A site that mixes exposed hydrocarbon with charged side chains asks a binder to bury the greasy parts without stranding the polar ones. Here that site belongs to bacterial ferrous iron transport protein A, and the binder is an antibody Fv. All the structures and outcomes below come from prediction, and none from experiment.

Target: MTPLSNLPAGKSCIVQQLNGGHGFAARLAVLGFTVGTEITIIQNYGHGPVLVNIRGARVALGRGEATKIQVNPS

Starting Fv: VH: QVQLVQSGAEVKKPGASVKVSCRASGYTLTDYAMHWVRQAPGQGLEWMGWSFPKPEVTNYTQKFQGRVTLTTDTSINTAYMELSRLRPDDTAVYYCARGPRRLDNLSEMGPWGQGTLVTVSS VL: QSVLTQPPSASGSPGQSVTISCTGTSNDDDVDDDVSWYQHHPGKAPKLMIYEDSKRPSGVPDRFSGSKSGNTASLTVSGLQAEDEADYYCNSDGFLARIVFGGGTKLTVL

This is the structural model for those sequences.
């Protein structure tokens, strides 16, 4: 597992775990951030938000949020 | 010299829509996020949303979901904010403001447009 | 949802220093920390004074300085001048890269 925030643009991955509190996990689950969901990184410059594609939607994550999403690279 | 020039003041009735334009000069708007911020009389600054043209992505405060649409026309280097189902408490000055290049530190906004007063009569 | 709390007013005499605070909550573990500060004179567009907590854009005098410690950012205006009388706002990223502004501080130069 690695934080989503560590993956470069163009990389795909699978959600494994959310390391925030219960409220964090519930809020992100509504957007599709659940175990087994595929994510593709659109932009990640190492600072600022991480832009991803999840379930066909483009979602901007704060860097702290992206760091709390543990993934397995594809 | 980067400039953002907004469309002129508008007077609207409740239930109508307004579309405010923000024409950029001195830079290509597709390289930067664009914020929209408003200030109602006697109130502070209220962030409405941002748009980013390439890749196309938009973000809004929950309060404005379903009422605000942010678009761009890259051929004329112009951003738009449309607010629907207007109410008297939507009376405010509406600003566009350039965000940073790429989706970097979005709290950094500048330069700003001159503002567009929208008055919604009750 | 982050909330940024500023005092509603601040004051000082010409030549003095004033510090304006901007305090966030730590309830949201994913709040981005970079704070920016804006000066807003009525009838004009807001002007960026500080970004990335402490950096000044070109053209902003060095008597404006920013800092952050824990959940509190501070804007210090030293050598107060009459034209510094304005509203001052902080902002930061919130959840899902949504921006939050503080409520604003009216600075009066006595």
């Amino acid at each position: 597992m690695t934080p989503l925030s560590n993956l470069p643009a163009g990389k795909s991955c699978i959600v494994q775990q959310l390391n925030g509190g219960h409220g964090f996990a519930a809020r992100l689950a509504v957007l599709g951030f659940t175990v087994g969901t595929e994510i593709t990184i659109i932009q990640n410059y190492g600072h600022g938000p991480v832009l991803v594609n999840i379930r066909g939607a483009r979602v901007a994550l704060g860097r702290g949020e992206a760091t709390k999403i543990q993934v397995n690279p594809s | 010299q980067v400039q953002l020039v907004q469309s002129g003041a508008e007077v609207k009735k409740p239930g109508a829509s307004v579309k405010v334009s923000c024409r950029a000069s001195g830079y290509t708007l597709t390289d930067y996020a664009m914020h929209w911020v408003r200030q109602a009389p006697g109130q502070g600054l209220e962030w409405m949303g941002w748009s980013f043209p390439k890749p196309e992505v938009t973000n809004y405060t929950q309060k404005f979901q379903g009422r605000v649409t942010l678009t761009t026309d890259t051929s004329i280097n112009t951003a738009y904010m449309e607010l629907s189902r207007l109410r008297p408490d939507d009376t405010a000055v509406y600003y566009c403001a350039r965000g940073p290049r790429r989706l970097d530190n979005l709290s950094e906004m500048g330069p700003w447009g001159q503002g567009t007063l929208v008055t919604v009569s009750s | 949802q982050s909330v940024l709390t500023q005092p509603p007013s601040a004051s000082g005499s010409p030549g003095q220093s004033v510090t304006i605070s901007c305090t966030g909550t730590s309830n949201d573990d994913d709040v981005d920390d970079d704070v920016s500060w804006y000066q807003h004179h009525p009838g004009k567009a807001p002007k960026l004074m500080i970004y990335e907590d402490s950096k000044r854009p070109s053209g902003v005098p060095d008597r404006f300085s920013g800092s952050k410690s824990g959940n509190t950012a501070s804007l210090t205006v030293s050598g107060l001048q009459a034209e510094d009388e304005a509203d001052y706002y902080c902002n930061s990223d919130g959840f899902l890269a949504r921006i939050v502004f503080g409520g604003g501080t009216k600075l009066t130069v006595l």

Binder residues carry H: or L: for the heavy or light chain, numbered sequentially along each, and target residues have no prefix. At the outset, CDR-H2 lies against the target's strands around L51 and R58, CDR-H3 meets the loop from Y45 to P49, and CDR-L3 rests on helical residues including L28, L31 and E65. Each mutant is compared with the parent sequence, meaning the best design so far.

The first mutant pairs H:L106K with L:D32L, and predicted binding is weaker. In CDR-H3 the leucine lies against P49, whereas lysine finds no steady partner. The CDR-L1 swap gives up a faint contact with R63, and H:D104 loses its hydrogen bond to H47. A charge may suit the proline ring poorly, but either swap could be responsible.

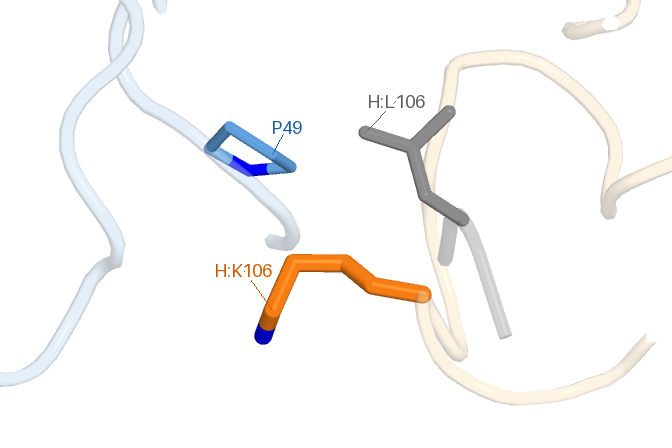
H:L106K near P49, with the old side chain gray, the new one orange and target residues blue. Dashes in these pictures mark polar contacts in a single prediction; the discussion ignores those that don't recur across predictions.

With H:L29F in CDR-H1, predicted affinity rises. Neither side chain makes steady contact with the target, though H:L103 gains P49 and H:P55 loses L51. The ring may adjust the neighboring loops from within, but the contacts offer no direct explanation. This becomes the parent sequence.

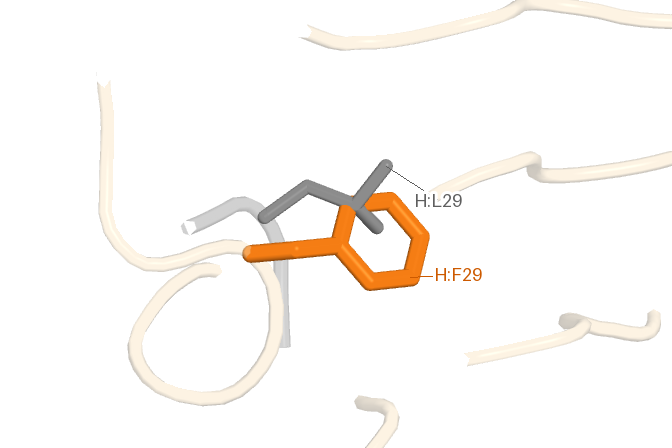
H:L29F, with no target residue close enough to draw.

L:D29E plus L:F95N scores far below the parent sequence. The longer acid in CDR-L1 gains a salt bridge and a backbone hydrogen bond with K68. In CDR-L3, however, phenylalanine's packing on R27, L28 and E65 dwindles to asparagine brushing R27 and E65. A polar amide on that partly greasy surface could cost more than the salt bridge returns.

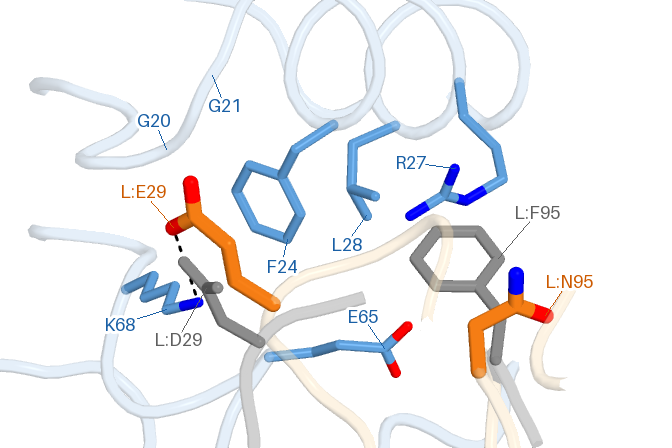
L:F95N and L:D29E with nearby residues including F24, R27, L28, E65 and K68.

The combination of H:D104P, L:D29Y and L:L96I is heavily disfavored by the calculation, which cannot place the Fv reliably. Proline removes the aspartate that hydrogen-bonds to H47, and tyrosine replaces an acid near K68. Isoleucine adds branching beside the backbone where L:L96 packs on L31 and makes a backbone hydrogen bond to E65. Any of these might matter.

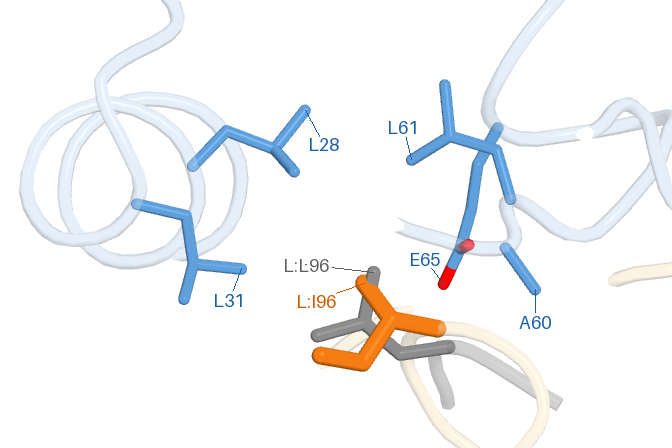
L:L96I with L28, L31, A60, L61 and E65.

L:F95V alone leaves predicted binding about the same. Valine keeps R27 but loses L28 and E65, while L:A97 picks up A60. The aromatic ring therefore seems dispensable in this background, and the parent sequence stays.

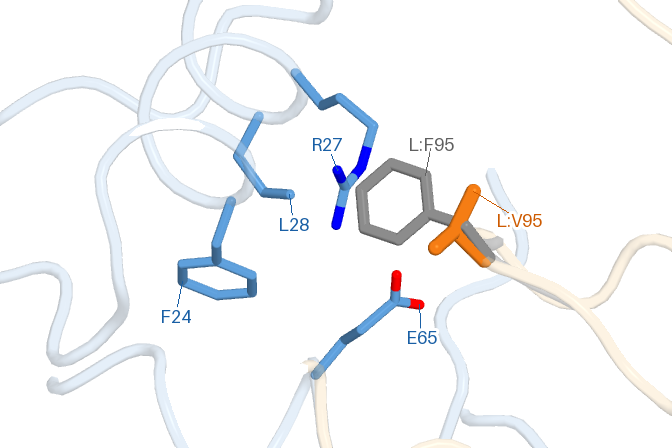
L:F95V facing F24, R27, L28 and E65.

Predicted affinity falls sharply for H:P55L, H:L103G and L:F95W together, and no trustworthy pose emerges. The swaps disturb three contacts at once: proline on I42, leucine on P49 and L51, and phenylalanine on the helices. Their separate effects cannot be read.

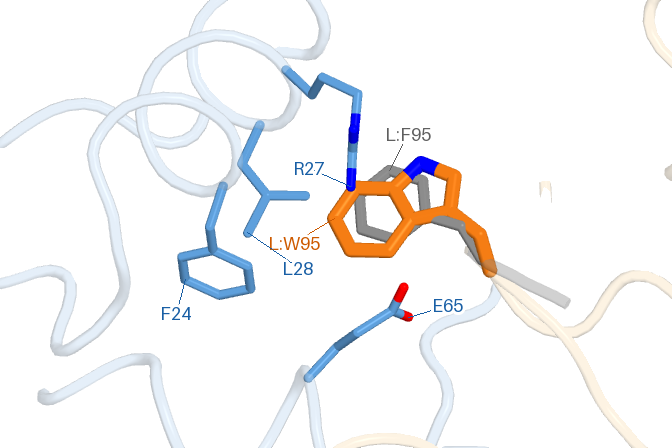
L:F95W beside F24, R27, L28 and E65.

L:A97L scores below the parent sequence. Alanine packs only on P49, while leucine also reaches A60, L61 and G62. Meanwhile H:L103 loses L51 and H:P55 regains it. The added bulk may shift how the Fv sits, so touching more of the target is no guarantee of a better fit.

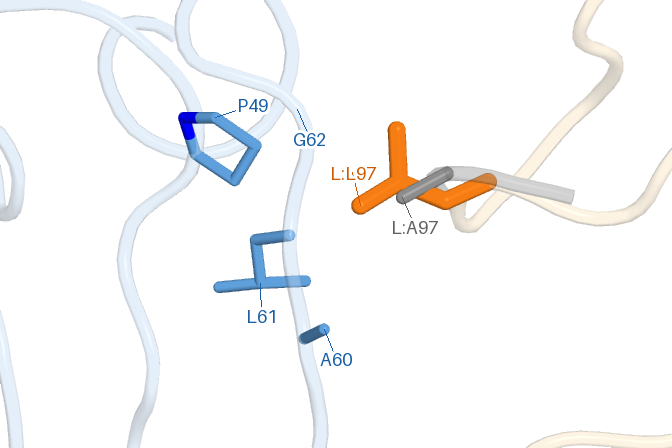
L:A97L against P49, A60, L61 and G62.

For H:E56A, H:L103F and L:D28Q, predicted binding is weaker. Alanine preserves the backbone hydrogen bond to R58, phenylalanine adds Y45 to the P49 and L51 contacts, and H:R102 gains a backbone hydrogen bond to H47. Glutamine, though, forfeits the salt bridge from L:D28 to R27. Removing two acids near target arginines is a plausible cause, although not an isolated one.

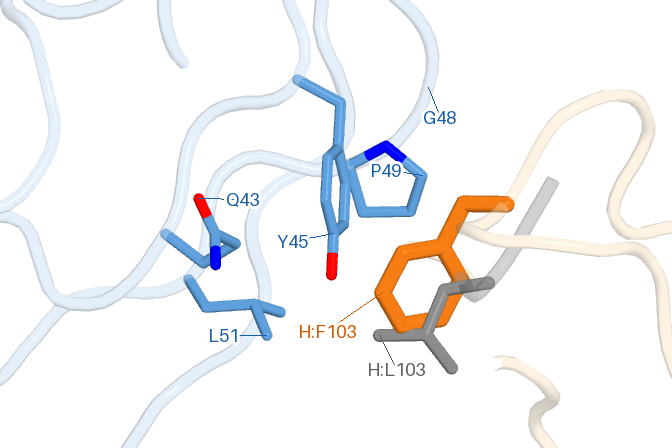
H:L103F with Q43, Y45, G48, P49 and L51.

With L:F95T, predicted affinity is essentially unchanged, so the swap is not kept. Like valine, threonine retains only R27, and L:A97 gains A60. L:D30 also settles against K68. A small branched side chain appears adequate here, even with a hydroxyl.

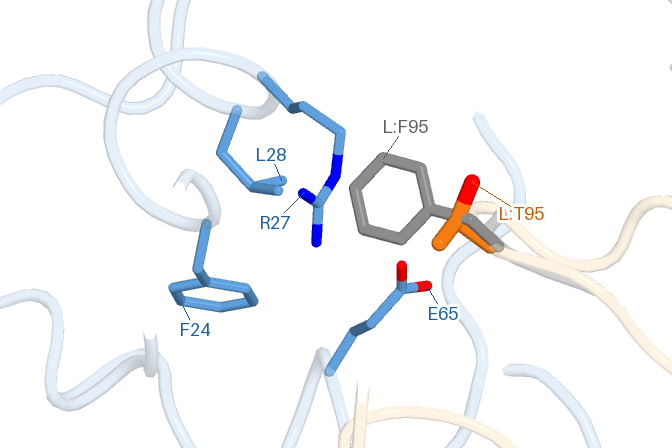
L:F95T near F24, R27, L28 and E65.

Combining L:G94T and L:L96W makes predicted binding much weaker. Tryptophan keeps both the L31 packing and the backbone hydrogen bond to E65, but threonine loses glycine's faint contact with E65, and L:F95 comes off L28. These modest changes hardly explain the size of the drop. Crowding or lost glycine flexibility may strain CDR-L3.

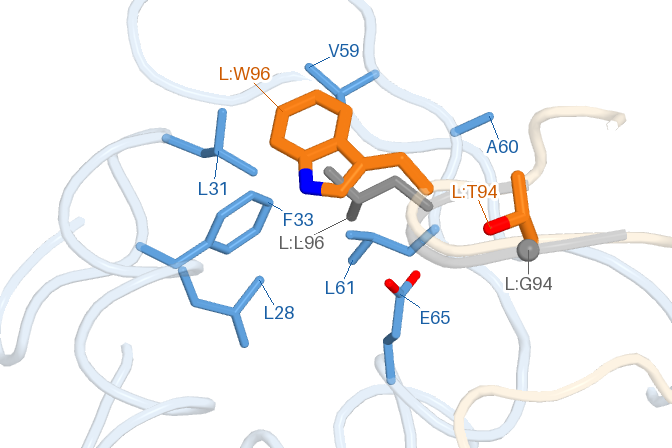
L:L96W and L:G94T with residues including L28, L31, F33 and E65.

The mutant carrying H:L103Y, L:D30N and L:L96P scores far below the parent sequence, and its placement is too uncertain to assign contacts. Tyrosine enlarges the side chain over P49 and L51, and asparagine removes a charge near K68. Proline has no backbone NH, which could disrupt the L:L96 bond to E65.

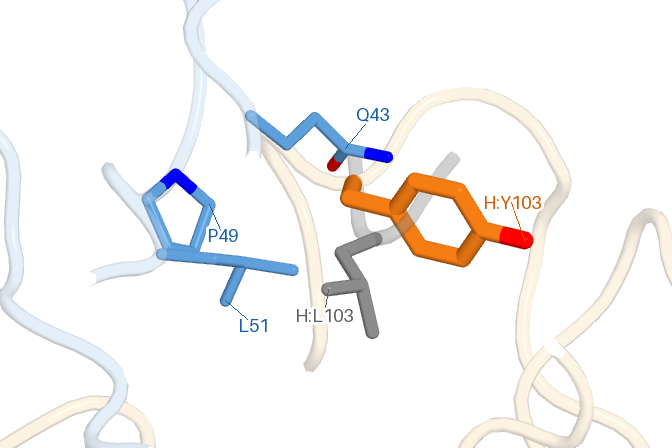
H:L103Y laid onto the earlier design's pose, with Q43, P49 and L51.

H:F52L with H:V57M is favored by the calculation. Both residues at H:52 merely graze L51. At H:57, valine packs on L51 alone, whereas methionine extends over R58, V59 and A60 too. Its flexible, nonpolar chain probably suits this strand surface, though the swaps are not tested separately. Both enter the parent sequence.

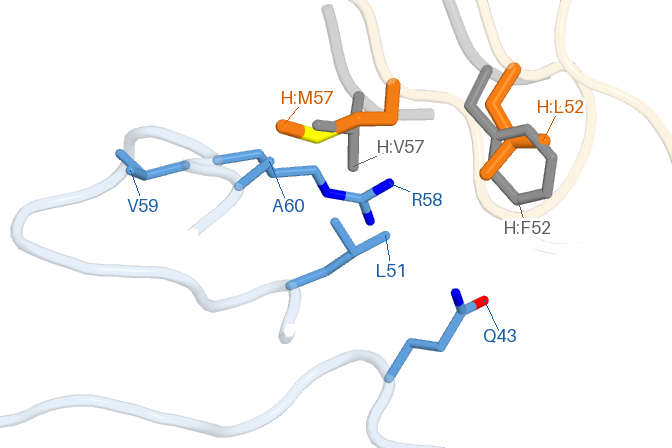
H:V57M and H:F52L with Q43, L51, R58, V59 and A60.

Predicted binding is stronger with H:P55E, L:D28P and L:D93P. Glutamate exchanges proline's I42 contact for a hydrogen bond to Y45, packing on L51 and a backbone hydrogen bond to R58, which H:E56 gives up. L:P28 loses a backbone hydrogen bond to K68, and L:93 stays out of steady contact, so the prolines may act by stiffening their loops.

Nearby, H:L52 now packs on L51, H:L103 reaches Y45, and H:R102 hydrogen-bonds to H47 through backbone as H:D104 loses its own bond there. Credit belongs to the set, and all three swaps are carried forward.

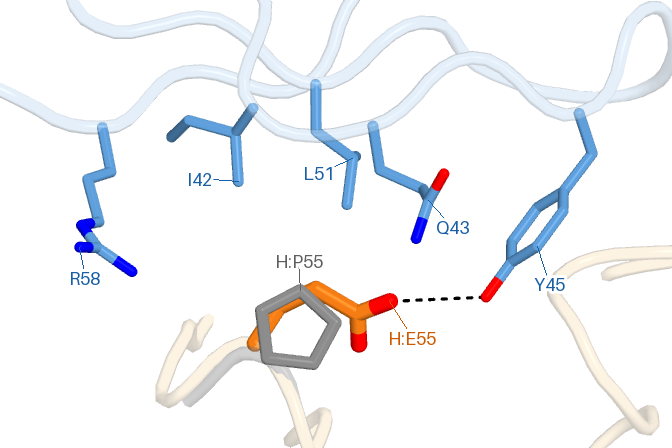
H:P55E among I42, Q43, Y45, L51 and R58.

On its own, H:L103G makes predicted affinity fall. Leucine covers Y45, P49 and L51, while glycine only skims H47 and G48. The H:R102 bond to H47 and the L:A97 contact with P49 also go, although H:L106 moves onto P49. This single swap suggests that the hydrophobic patch needs a side chain to cover it.

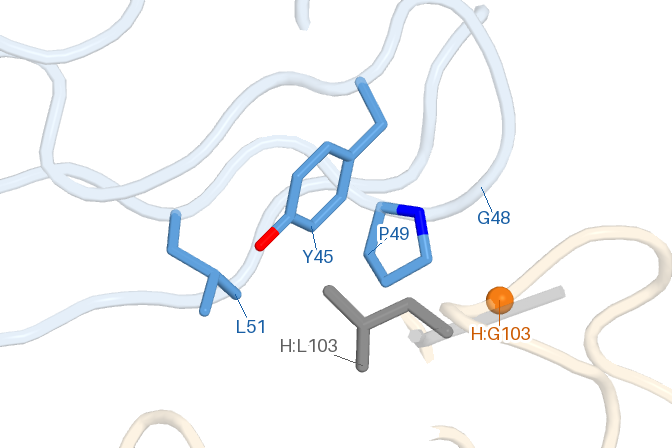
H:L103G beside Y45, G48, P49 and L51.

H:D104I, L:N27I and L:D29Y together are strongly disfavored by the calculation. Isoleucine at H:104 still packs on H47, but both CDR-L1 positions lose steady contact. In the current parent sequence, L:N27 hydrogen-bonds to E65, and L:D29 packs on F24 and K68, pairs backbones with E65 and forms a salt bridge with K68. Dismantling this polar network likely contributes, and H:E55 also loses Y45 and L51.

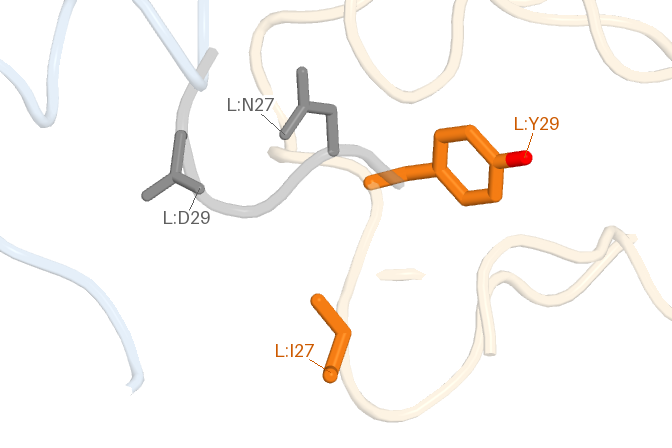
L:D29Y and L:N27I, with the old binder laid onto the new pose and no target residue close enough to draw.

Pairing H:R101P with H:L103G gives weaker predicted binding. Neither residue at H:101 has a steady target contact. Glycine again uncovers the patch, just brushing G48 and P49, and H:R102 again loses its bond to H47. Proline evidently does not make up for the missing leucine.

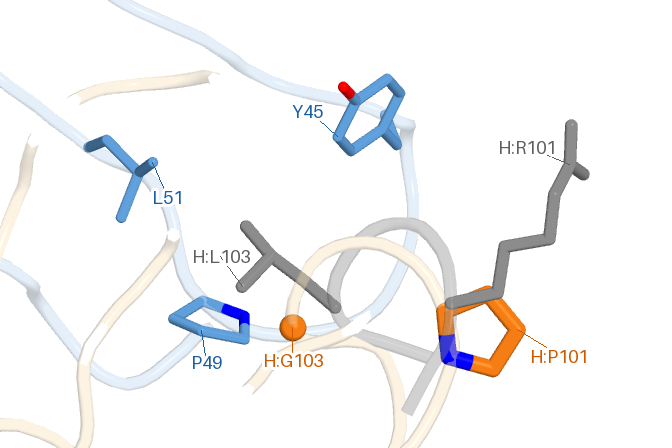
H:L103G and H:R101P with Y45, P49 and L51.

With H:E56S, H:L103Q and L:F95L, predicted affinity falls a long way. Serine loses a faint R58 contact, and leucine at L:95 keeps F24, R27 and L28 but not E65. Glutamine abandons Y45, P49 and L51, and the hydrogen bonds from H:E55 to Y45 and H:R102 to H47 disappear. A polar group over the hydrophobic patch is a reasonable suspect, though three things change at once.

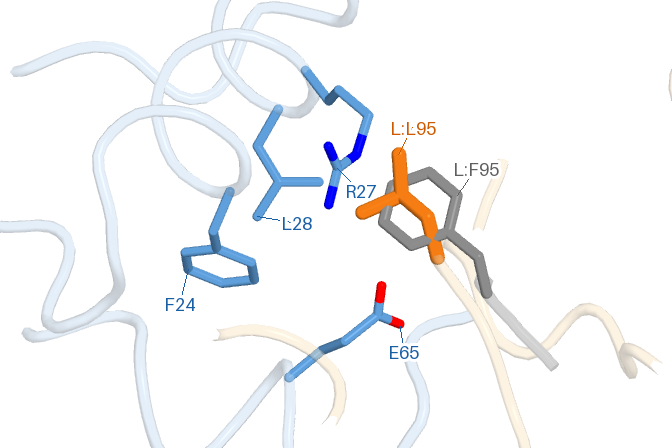
L:F95L next to F24, R27, L28 and E65.

The best design overall carries H:L29F, H:F52L, H:P55E, H:V57M, L:D28P and L:D93P. It scores far above the starting Fv, with a confidently predicted interface.

Final Fv: VH: QVQLVQSGAEVKKPGASVKVSCRASGYTFTDYAMHWVRQAPGQGLEWMGWSLPKEEMTNYTQKFQGRVTLTTDTSINTAYMELSRLRPDDTAVYYCARGPRRLDNLSEMGPWGQGTLVTVSS VL: QSVLTQPPSASGSPGQSVTISCTGTSNPDDVDDDVSWYQHHPGKAPKLMIYEDSKRPSGVPDRFSGSKSGNTASLTVSGLQAEDEADYYCNSPGFLARIVFGGGTKLTVL

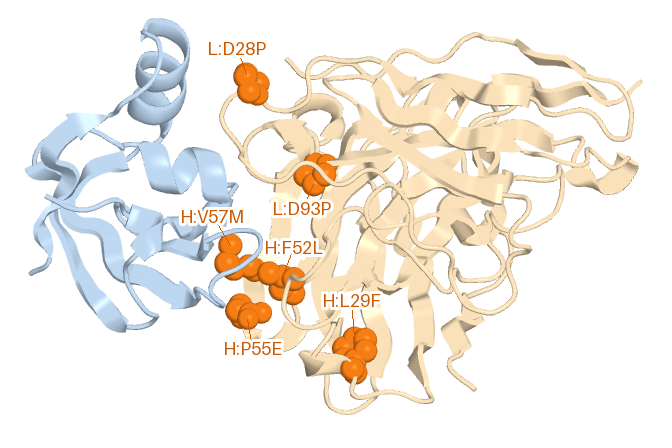
The whole final complex, with the target pale blue, the binder pale orange and side chains that differ from the start as orange spheres.

For this target, the predictions favor nonpolar cover with polar partners at its edges. Leucine at H:103 covers Y45, P49 and L51, while H:W50, H:L52 and a flexible methionine at H:57 lie along the strands. Glutamate at H:55 and the backbone bond from H:R102 engage Y45 and H47. On the helical side, the favored design offers polar L:N27 and acidic L:D29 to E65 and K68, with L:D30 and L:V31 against R63 and G64.

In CDR-L3, the predictions favor a small residue at L:97 and leucine at L:96, although L:96 is never varied alone. L:95 is more forgiving, accepting valine or threonine in an earlier parent sequence. The clearest things to avoid are glycine at H:103 and leucine's bulk at L:97. Mutants that strip the polar groups from CDR-L1 also fare badly, though always alongside other swaps.